# Shaping a minibinder for a HicB-like antitoxin

The target, a HicB-like antitoxin from Actinomycetes: MRTYVAIAERSGDWWAISVPELPGVFTQAKTLERGEAMAREAIALMVDVPAHMVEVKLETEVPAAAHELDDLRLARRRRAEASEREAVNLVKAAQRLTSVMSVRDAGKVLGVSYQRVSQLSRTRLPAVGEKSARRRTTT

The starting binder, 72 residues long: MLKEIIIKALGITEEEFDEAIDALITIAQTFGIPVKDEEDVIDYGLSSEEDEGLKNLIKQIAVNVKSIKEDE

Backbone model:
């Protein structure tokens, strides 16, 4: 089983599809669902394997909205990174505060319930330099 | 004529062949490939391997005939 990237570009009312690894493979579809199915079939036919042996990663391009989509992708990535930083900093703050005050007072300082402070104070942070957070790459 | 050979081999109509060729021209141009007509599509399809080029062209036409019909 092998994964191929197919590029679906919006063109008028339909999607034009190419497979960069297989330069002679072109097809089209009205929907992305059908586009993935047609790409899978075209790839399977070209490389002479059953269709179920082909996986397709469909990447989309919409030229009319390219700037808006790029800005959205960047904003989403920045928000995800900021959210991760916030979560880590909240744990650190809860741990520091509970070392010098009650969980109830720490909750008022942090704007969360004292039950949440108790959970946060028990949370283990990864070692410095260790990265295991799941991250989605958008293009 | 290569067109007639492909039409007979695939069991399609001339209209279906012409529609598939027009789709391939449009798709290739969308991705920046300089094809303008049926002859260019055929030449592009045959440029890979001599013996396999015709088989690949026939496969691409068949796929696009199916795609056009399923989107209608």
């Amino acid at each position: 089983m092998r994964t191929y990237v197919a590029i679906a570009e919006r063109s008028g009312d339909w999607w034009a599809i190419s497979v960069p690894e297989l330069p002679g493979v072109f097809t089209q579809a009205k929907t992305l669902e059908r586009g993935e199915a047609m790409a899978r079939e075209a790839i399977a036919l070209m490389v002479d394997v059953p269709a179920h042996m082909v996986e397709v990663k469909l990447e989309t391009e919409v030229p009319a909205a390219a700037h808006e989509l790029d800005d959205l992708r960047l904003a989403r990535r920045r928000r995800a990174e900021a959210s991760e930083r916030e979560a880590v900093n909240l744990v650190k703050a809860a741990q520091r505060l509970t070392s010098v005050m009650s969980v109830r007072d720490a909750g008022k300082v942090l704007g969360v319930s004292y039950q949440r402070v108790s959970q946060l104070s028990r949370t283990r942070l990864p070692a410095v330099g260790e990265k295991s957070a799941r991250r989605r790459t958008t293009t | 004529m290569l067109k007639e050979i492909i039409i007979k081999a695939l069991g399609i109509t001339e209209e279906e062949f012409d529609e598939a060729i027009d789709a391939l021209i449009t798709i290739a141009q969308t991705f920046g490939i300089p094809v303008k007509d049926e002859e260019d599509v055929i030449d592009y399809g045959l440029s890979s391997e001599e013996d396999e080029g015709l088989k690949n062209l026939i496969k691409q036409i068949a796929v696009n005939v199916k795609s056009i019909k399923e989107d209608e």

The site combines a face of target strands, including I7, A16 and F26, with a helical stretch from R34 to M46 and nearby loops. Binder helix 2 lies on the strands, while helix 4 runs along the helical stretch and the strand edge. All structures and binding changes here are computed, not measured.

## Helices 2 and 4

What happens when the binder takes F31->Q and N64->F together?

Result: The mutant is predicted to bind worse, and its placement is uncertain. Originally, F31 covers target I7, E9, A16, I17, S18 and F26, while N64 hydrogen-bonds to the F26 backbone. Losing either the ring or the hydrogen bond could be responsible.

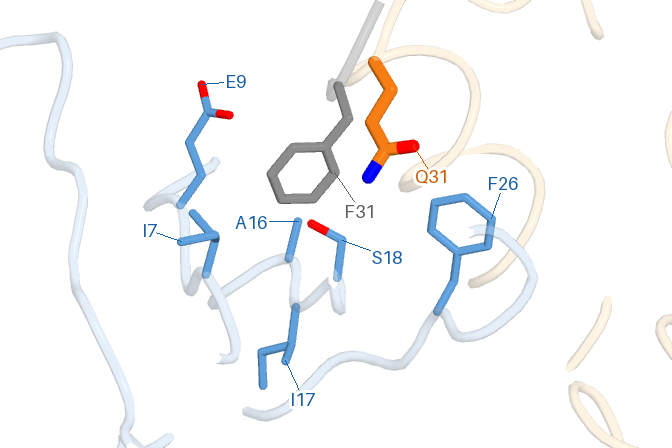
F31->Q beside target I7, A16 and F26, with the old side chain gray, the new one orange and target residues blue. The close-ups each come from a single predicted structure, whose polar contacts are dashed; the discussion ignores those that don't recur across predictions.

What does E70->Q do in helix 4?

Result: Computed binding is about the same. The salt bridge to target R34 gives way to packing and a backbone hydrogen bond with that residue, so the charge seems dispensable.

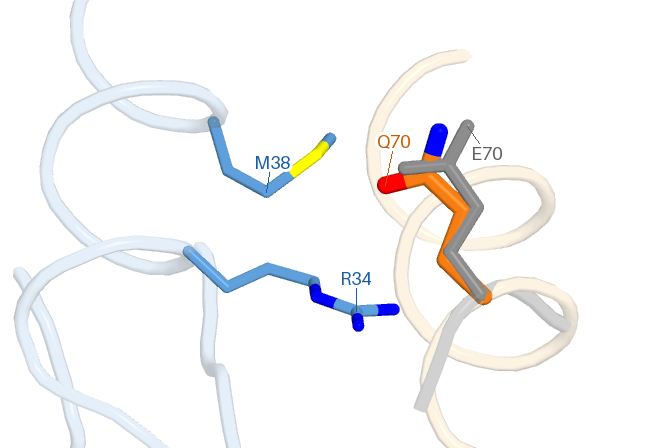
E70->Q with target R34 and M38.

How does F31->L fare?

Result: This is expected to be a weaker binder, with no reliable pose. Leucine is hydrophobic too, but probably cannot cover the strands as the flat ring does.

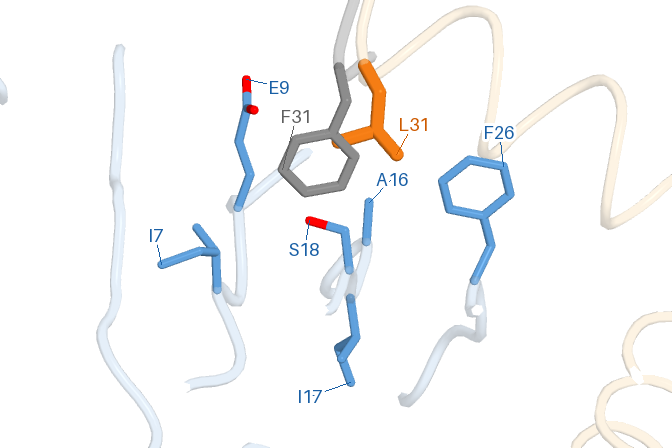
F31->L with target I7, A16, S18 and F26.

What about T26->V in helix 2?

Result: Predicted binding hardly moves. Threonine rests on target W14, whereas valine finds no lasting partner, and binder Q60 loses contact with target M46. Neither contact appears essential.

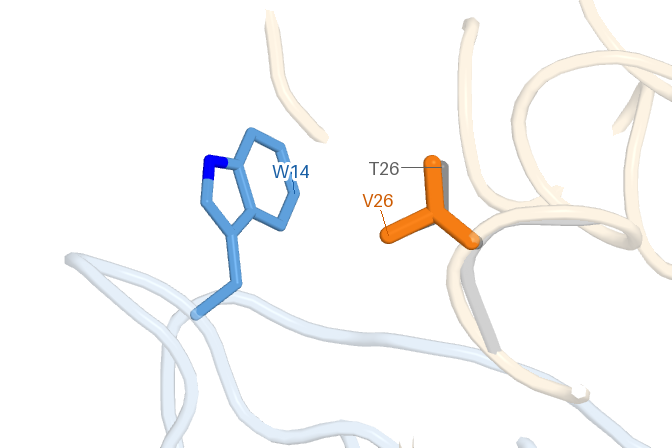
T26->V with target W14.

What comes of pairing A23->L with V63->A?

Result: Computed binding goes down, and the model cannot settle on a pose. Binder A23 only grazes target Q28, while V63 sits against A42. Crowding at the first position or a gap at the second could explain the loss.

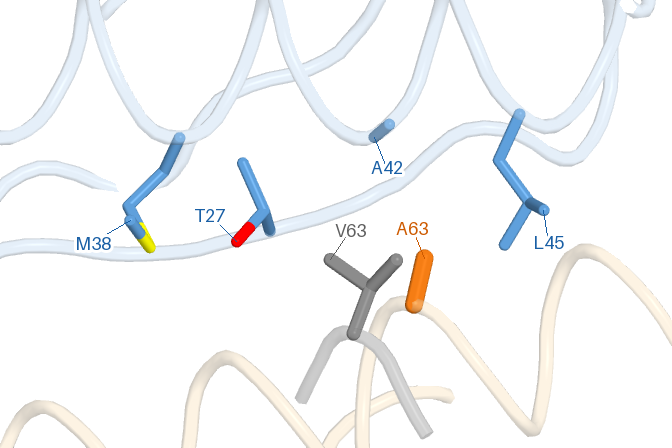
V63->A with target T27, M38, A42 and L45.

## Helix 3 and the target's loops

What is the effect of E49->F in helix 3?

Result: The mutant is predicted to bind far better and becomes the best design so far. Glutamate has no consistent partner, but phenylalanine lies against target G24, where the lack of a side chain likely lets a ring approach the backbone. Other contacts shift too: binder Y44 meets target F26, K59 reaches M46 and E70 gains a backbone hydrogen bond with R34, while Q60 stops packing against G24 and M46.

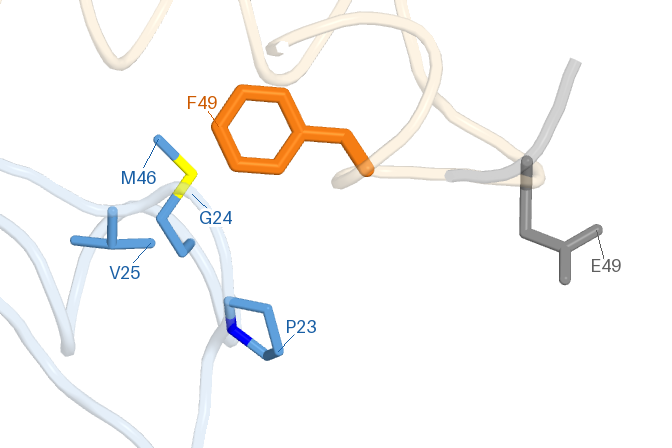
E49->F with target P23, G24, V25 and M46, the old binder laid onto the new pose.

With F49 carried forward, what does S48->A do?

Result: Expected binding is essentially unchanged, and S48 stays. Both small residues merely brush target P23 and G24, so the hydroxyl seems to add little.

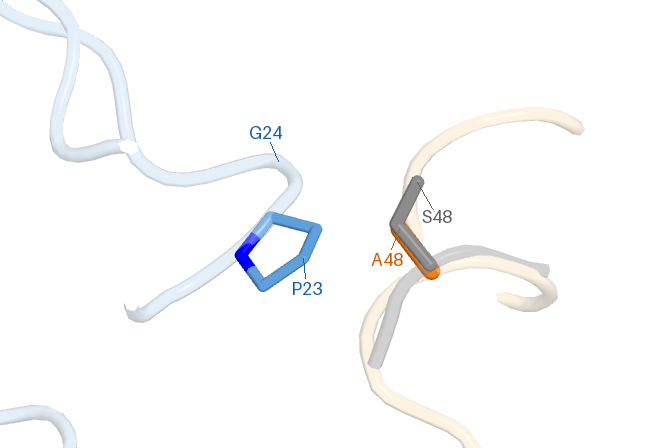
S48->A with target P23 and G24.

How does K55->Y in helix 4 turn out?

Result: It is predicted to bind worse. Lysine lies at the fringe of target D48, and tyrosine makes no dependable contact, although binder K66 gains packing against target E41. Losing a positive charge near an acid may be the cost.

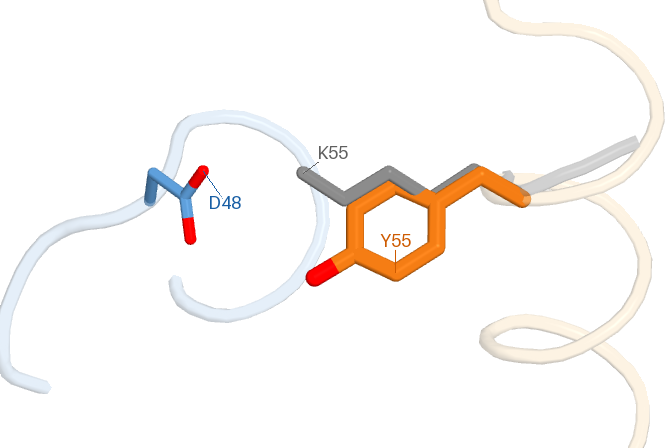
K55->Y with target D48.

## The target's R34 region and helix 3

What follows from S67->R in helix 4?

Result: Computed binding stays about level. Arginine keeps serine's hydrogen bond to the target Q28 backbone and its contact with M38, adding Q28 packing and a backbone hydrogen bond with R34. Gains and losses elsewhere may cancel: binder F49 and N64 pack against target V25 and T27, but I27 loses A16 and E70 loses its hydrogen bond with R34.

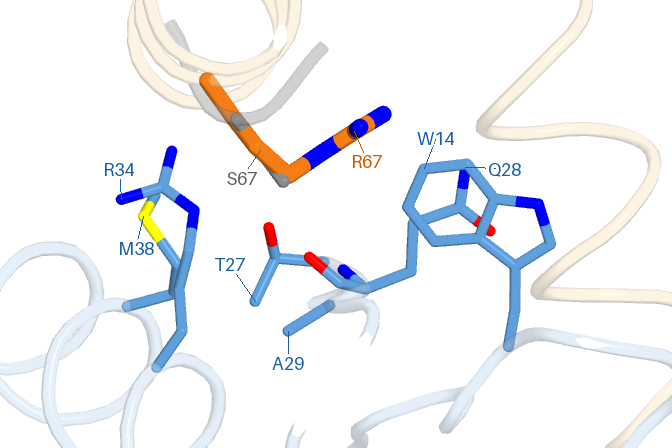
S67->R with target Q28, R34 and M38.

What if Y44->K is combined with E70->D?

Result: The mutant is expected to be a much weaker binder. Lysine gives up tyrosine's packing on target F26, while aspartate retains the backbone hydrogen bond with R34. Binder K59 also loses target M46, Q60 its hydrogen bond to G24, and D71 a salt bridge with R34. The missing ring is a plausible cause, but neither mutation is tested alone.

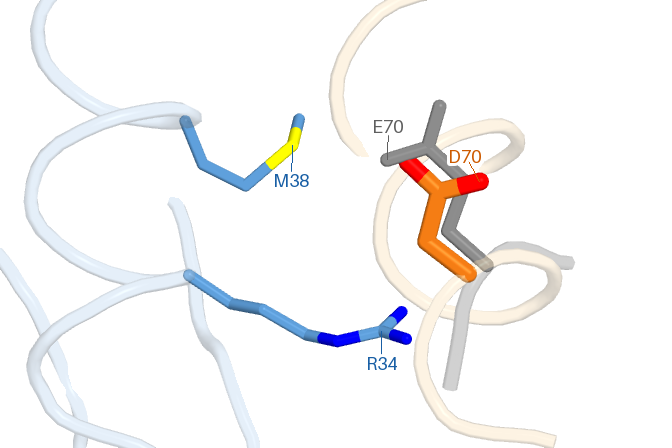
E70->D with target R34 and M38.

And A28->V together with S48->D?

Result: Computed binding goes down sharply, leaving no trustworthy pose. Binder A28 in helix 2 skims target F26, and S48 skims P23 and G24. Extra bulk at the former or charge at the latter might be the trouble, but these light contacts cannot say.

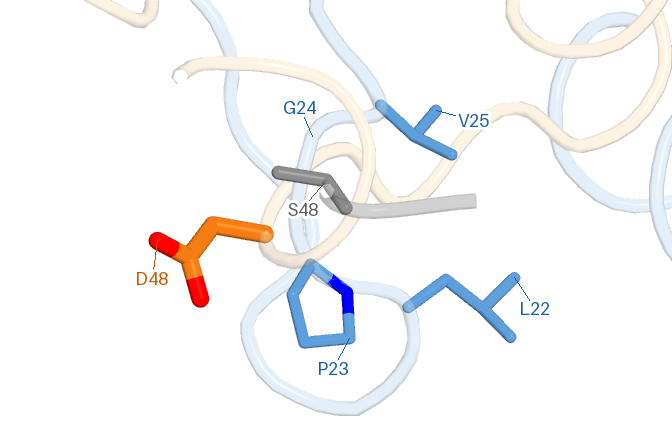
S48->D with target L22, P23, G24 and V25, the mutant laid onto the earlier design's pose.

## The target's strand face

How do I27->F and F31->H fare as a pair?

Result: They are predicted to make binding far worse, and the docking is uncertain. Binder I27 normally fits against target A16, F26, T27 and Q28, next to F31. A bulkier residue at 27 and a smaller, polar ring at 31 could each upset that fit.

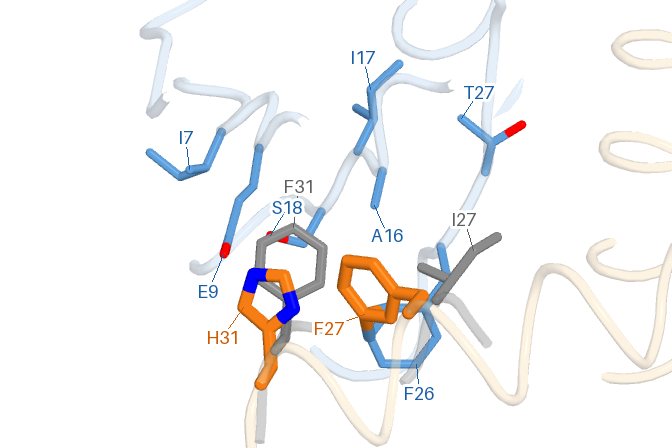
I27->F and F31->H with target I7, A16, F26 and T27.

What does F31->Y change?

Result: Computed binding goes down. Tyrosine keeps most of phenylalanine's packing and hydrogen-bonds to the backbone of target I7, E9 and A16. Those bonds may not repay the cost of stripping water from its hydroxyl.

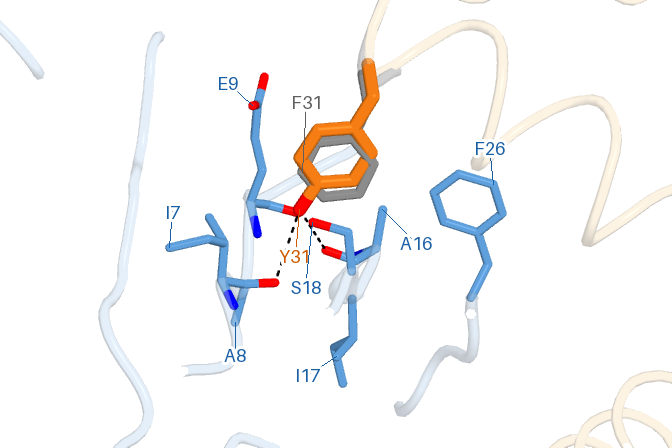
F31->Y with target I7, E9, A16 and F26.

What about F31->E?

Result: A far weaker binder is expected, with no convincing pose. Glutamate removes the ring and would put a negative charge on a largely nonpolar patch beside target E9, probably a double penalty.

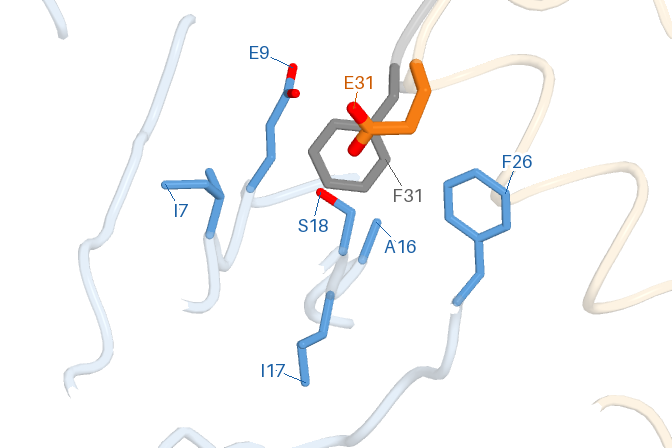
F31->E with target I7, E9, A16 and F26.

## Helices 3 and 4

What happens with F49->L?

Result: The mutant is predicted to bind much worse, and its position on the target is unclear. Since both leucine and glutamate trail phenylalanine here, the flat ring against target G24 seems to matter beyond simple hydrophobicity.

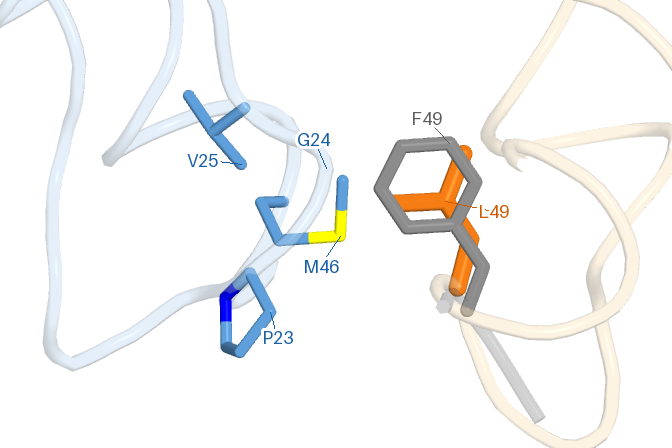
F49->L with target P23, G24, V25 and M46.

What do V63->I and S67->A do together?

Result: Computed binding goes up, making this the best design so far. Isoleucine keeps target A42 and extends to L45. Alanine stays on M38 but gives up the hydrogen bond to the Q28 backbone, and binder D71 loses its salt bridge with R34. Fuller nonpolar packing may outweigh these losses, though the mutations' separate shares are unknown.

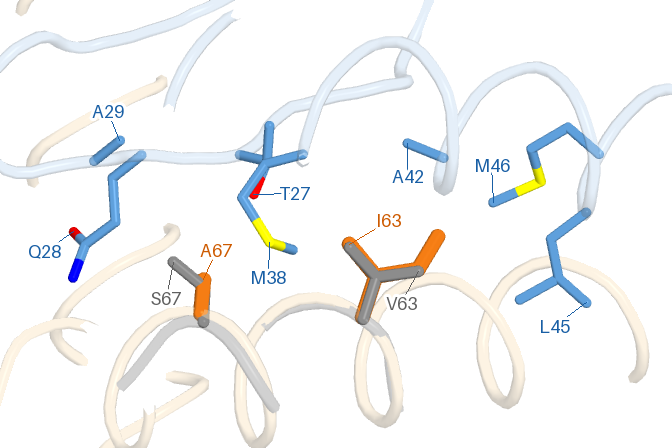
V63->I and S67->A with target Q28, M38, A42 and L45.

Building on that pair, what does A67->M do?

Result: Predicted binding is much the same, so alanine stays. Methionine reaches target W14 and Q28 as well as M38, but binder I27 loses A16, and D71 loses A29 and its hydrogen bond to K30. As with arginine, extra reach seems to displace neighboring contacts.

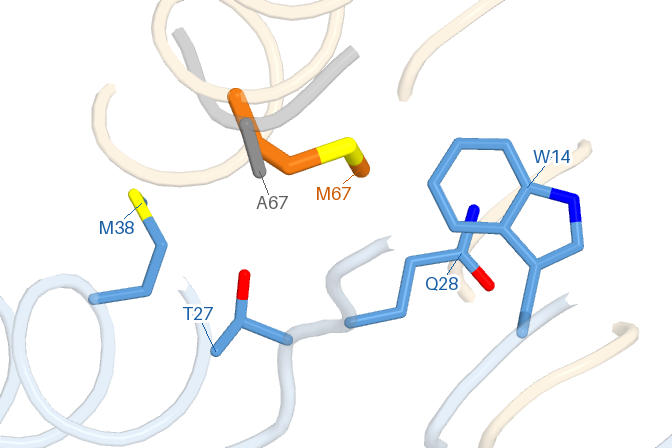
A67->M with target W14, Q28 and M38.

## The whole interface

The best design overall carries E49->F, V63->I and S67->A. It is predicted to bind far better than the start, with a confidently modelled interface.

Its sequence: MLKEIIIKALGITEEEFDEAIDALITIAQTFGIPVKDEEDVIDYGLSSFEDEGLKNLIKQIAINVKAIKEDE

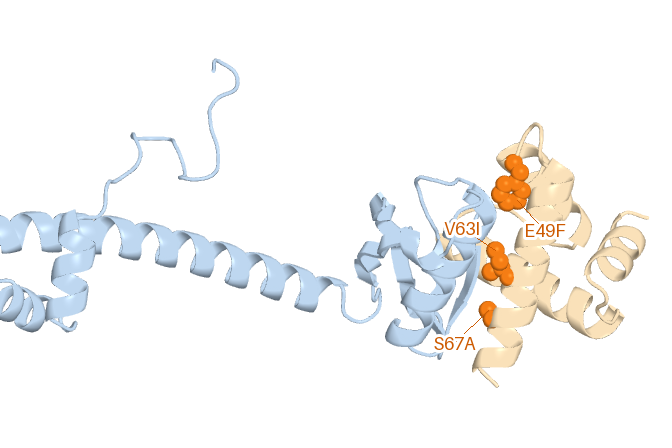
The final complex, with the target pale blue, the binder pale orange and side chains that differ from the start as orange spheres.

What does this target want from a binder?

The predictions favor phenylalanine at two binder positions: 31, on the strands around target I7, A16 and F26, and 49, against G24 and M46. Binder I27 and Y44 add packing around target F26, though their importance is tested only in paired mutations.

Along helix 4, the favored combination is isoleucine at 63, against target A42 and L45, with alanine at 67, against M38. Polar side chains complete the modelled interface: binder Q60 and N64 hydrogen-bond to the target backbone, while K59, K66 and E70 pair with target D48, E41 and R34. Glutamine also serves at 70, and longer side chains at 67 bring no net predicted gain.

The predictions argue against leucine in place of either phenylalanine, a hydroxyl or negative charge at 31, and tyrosine in place of binder K55.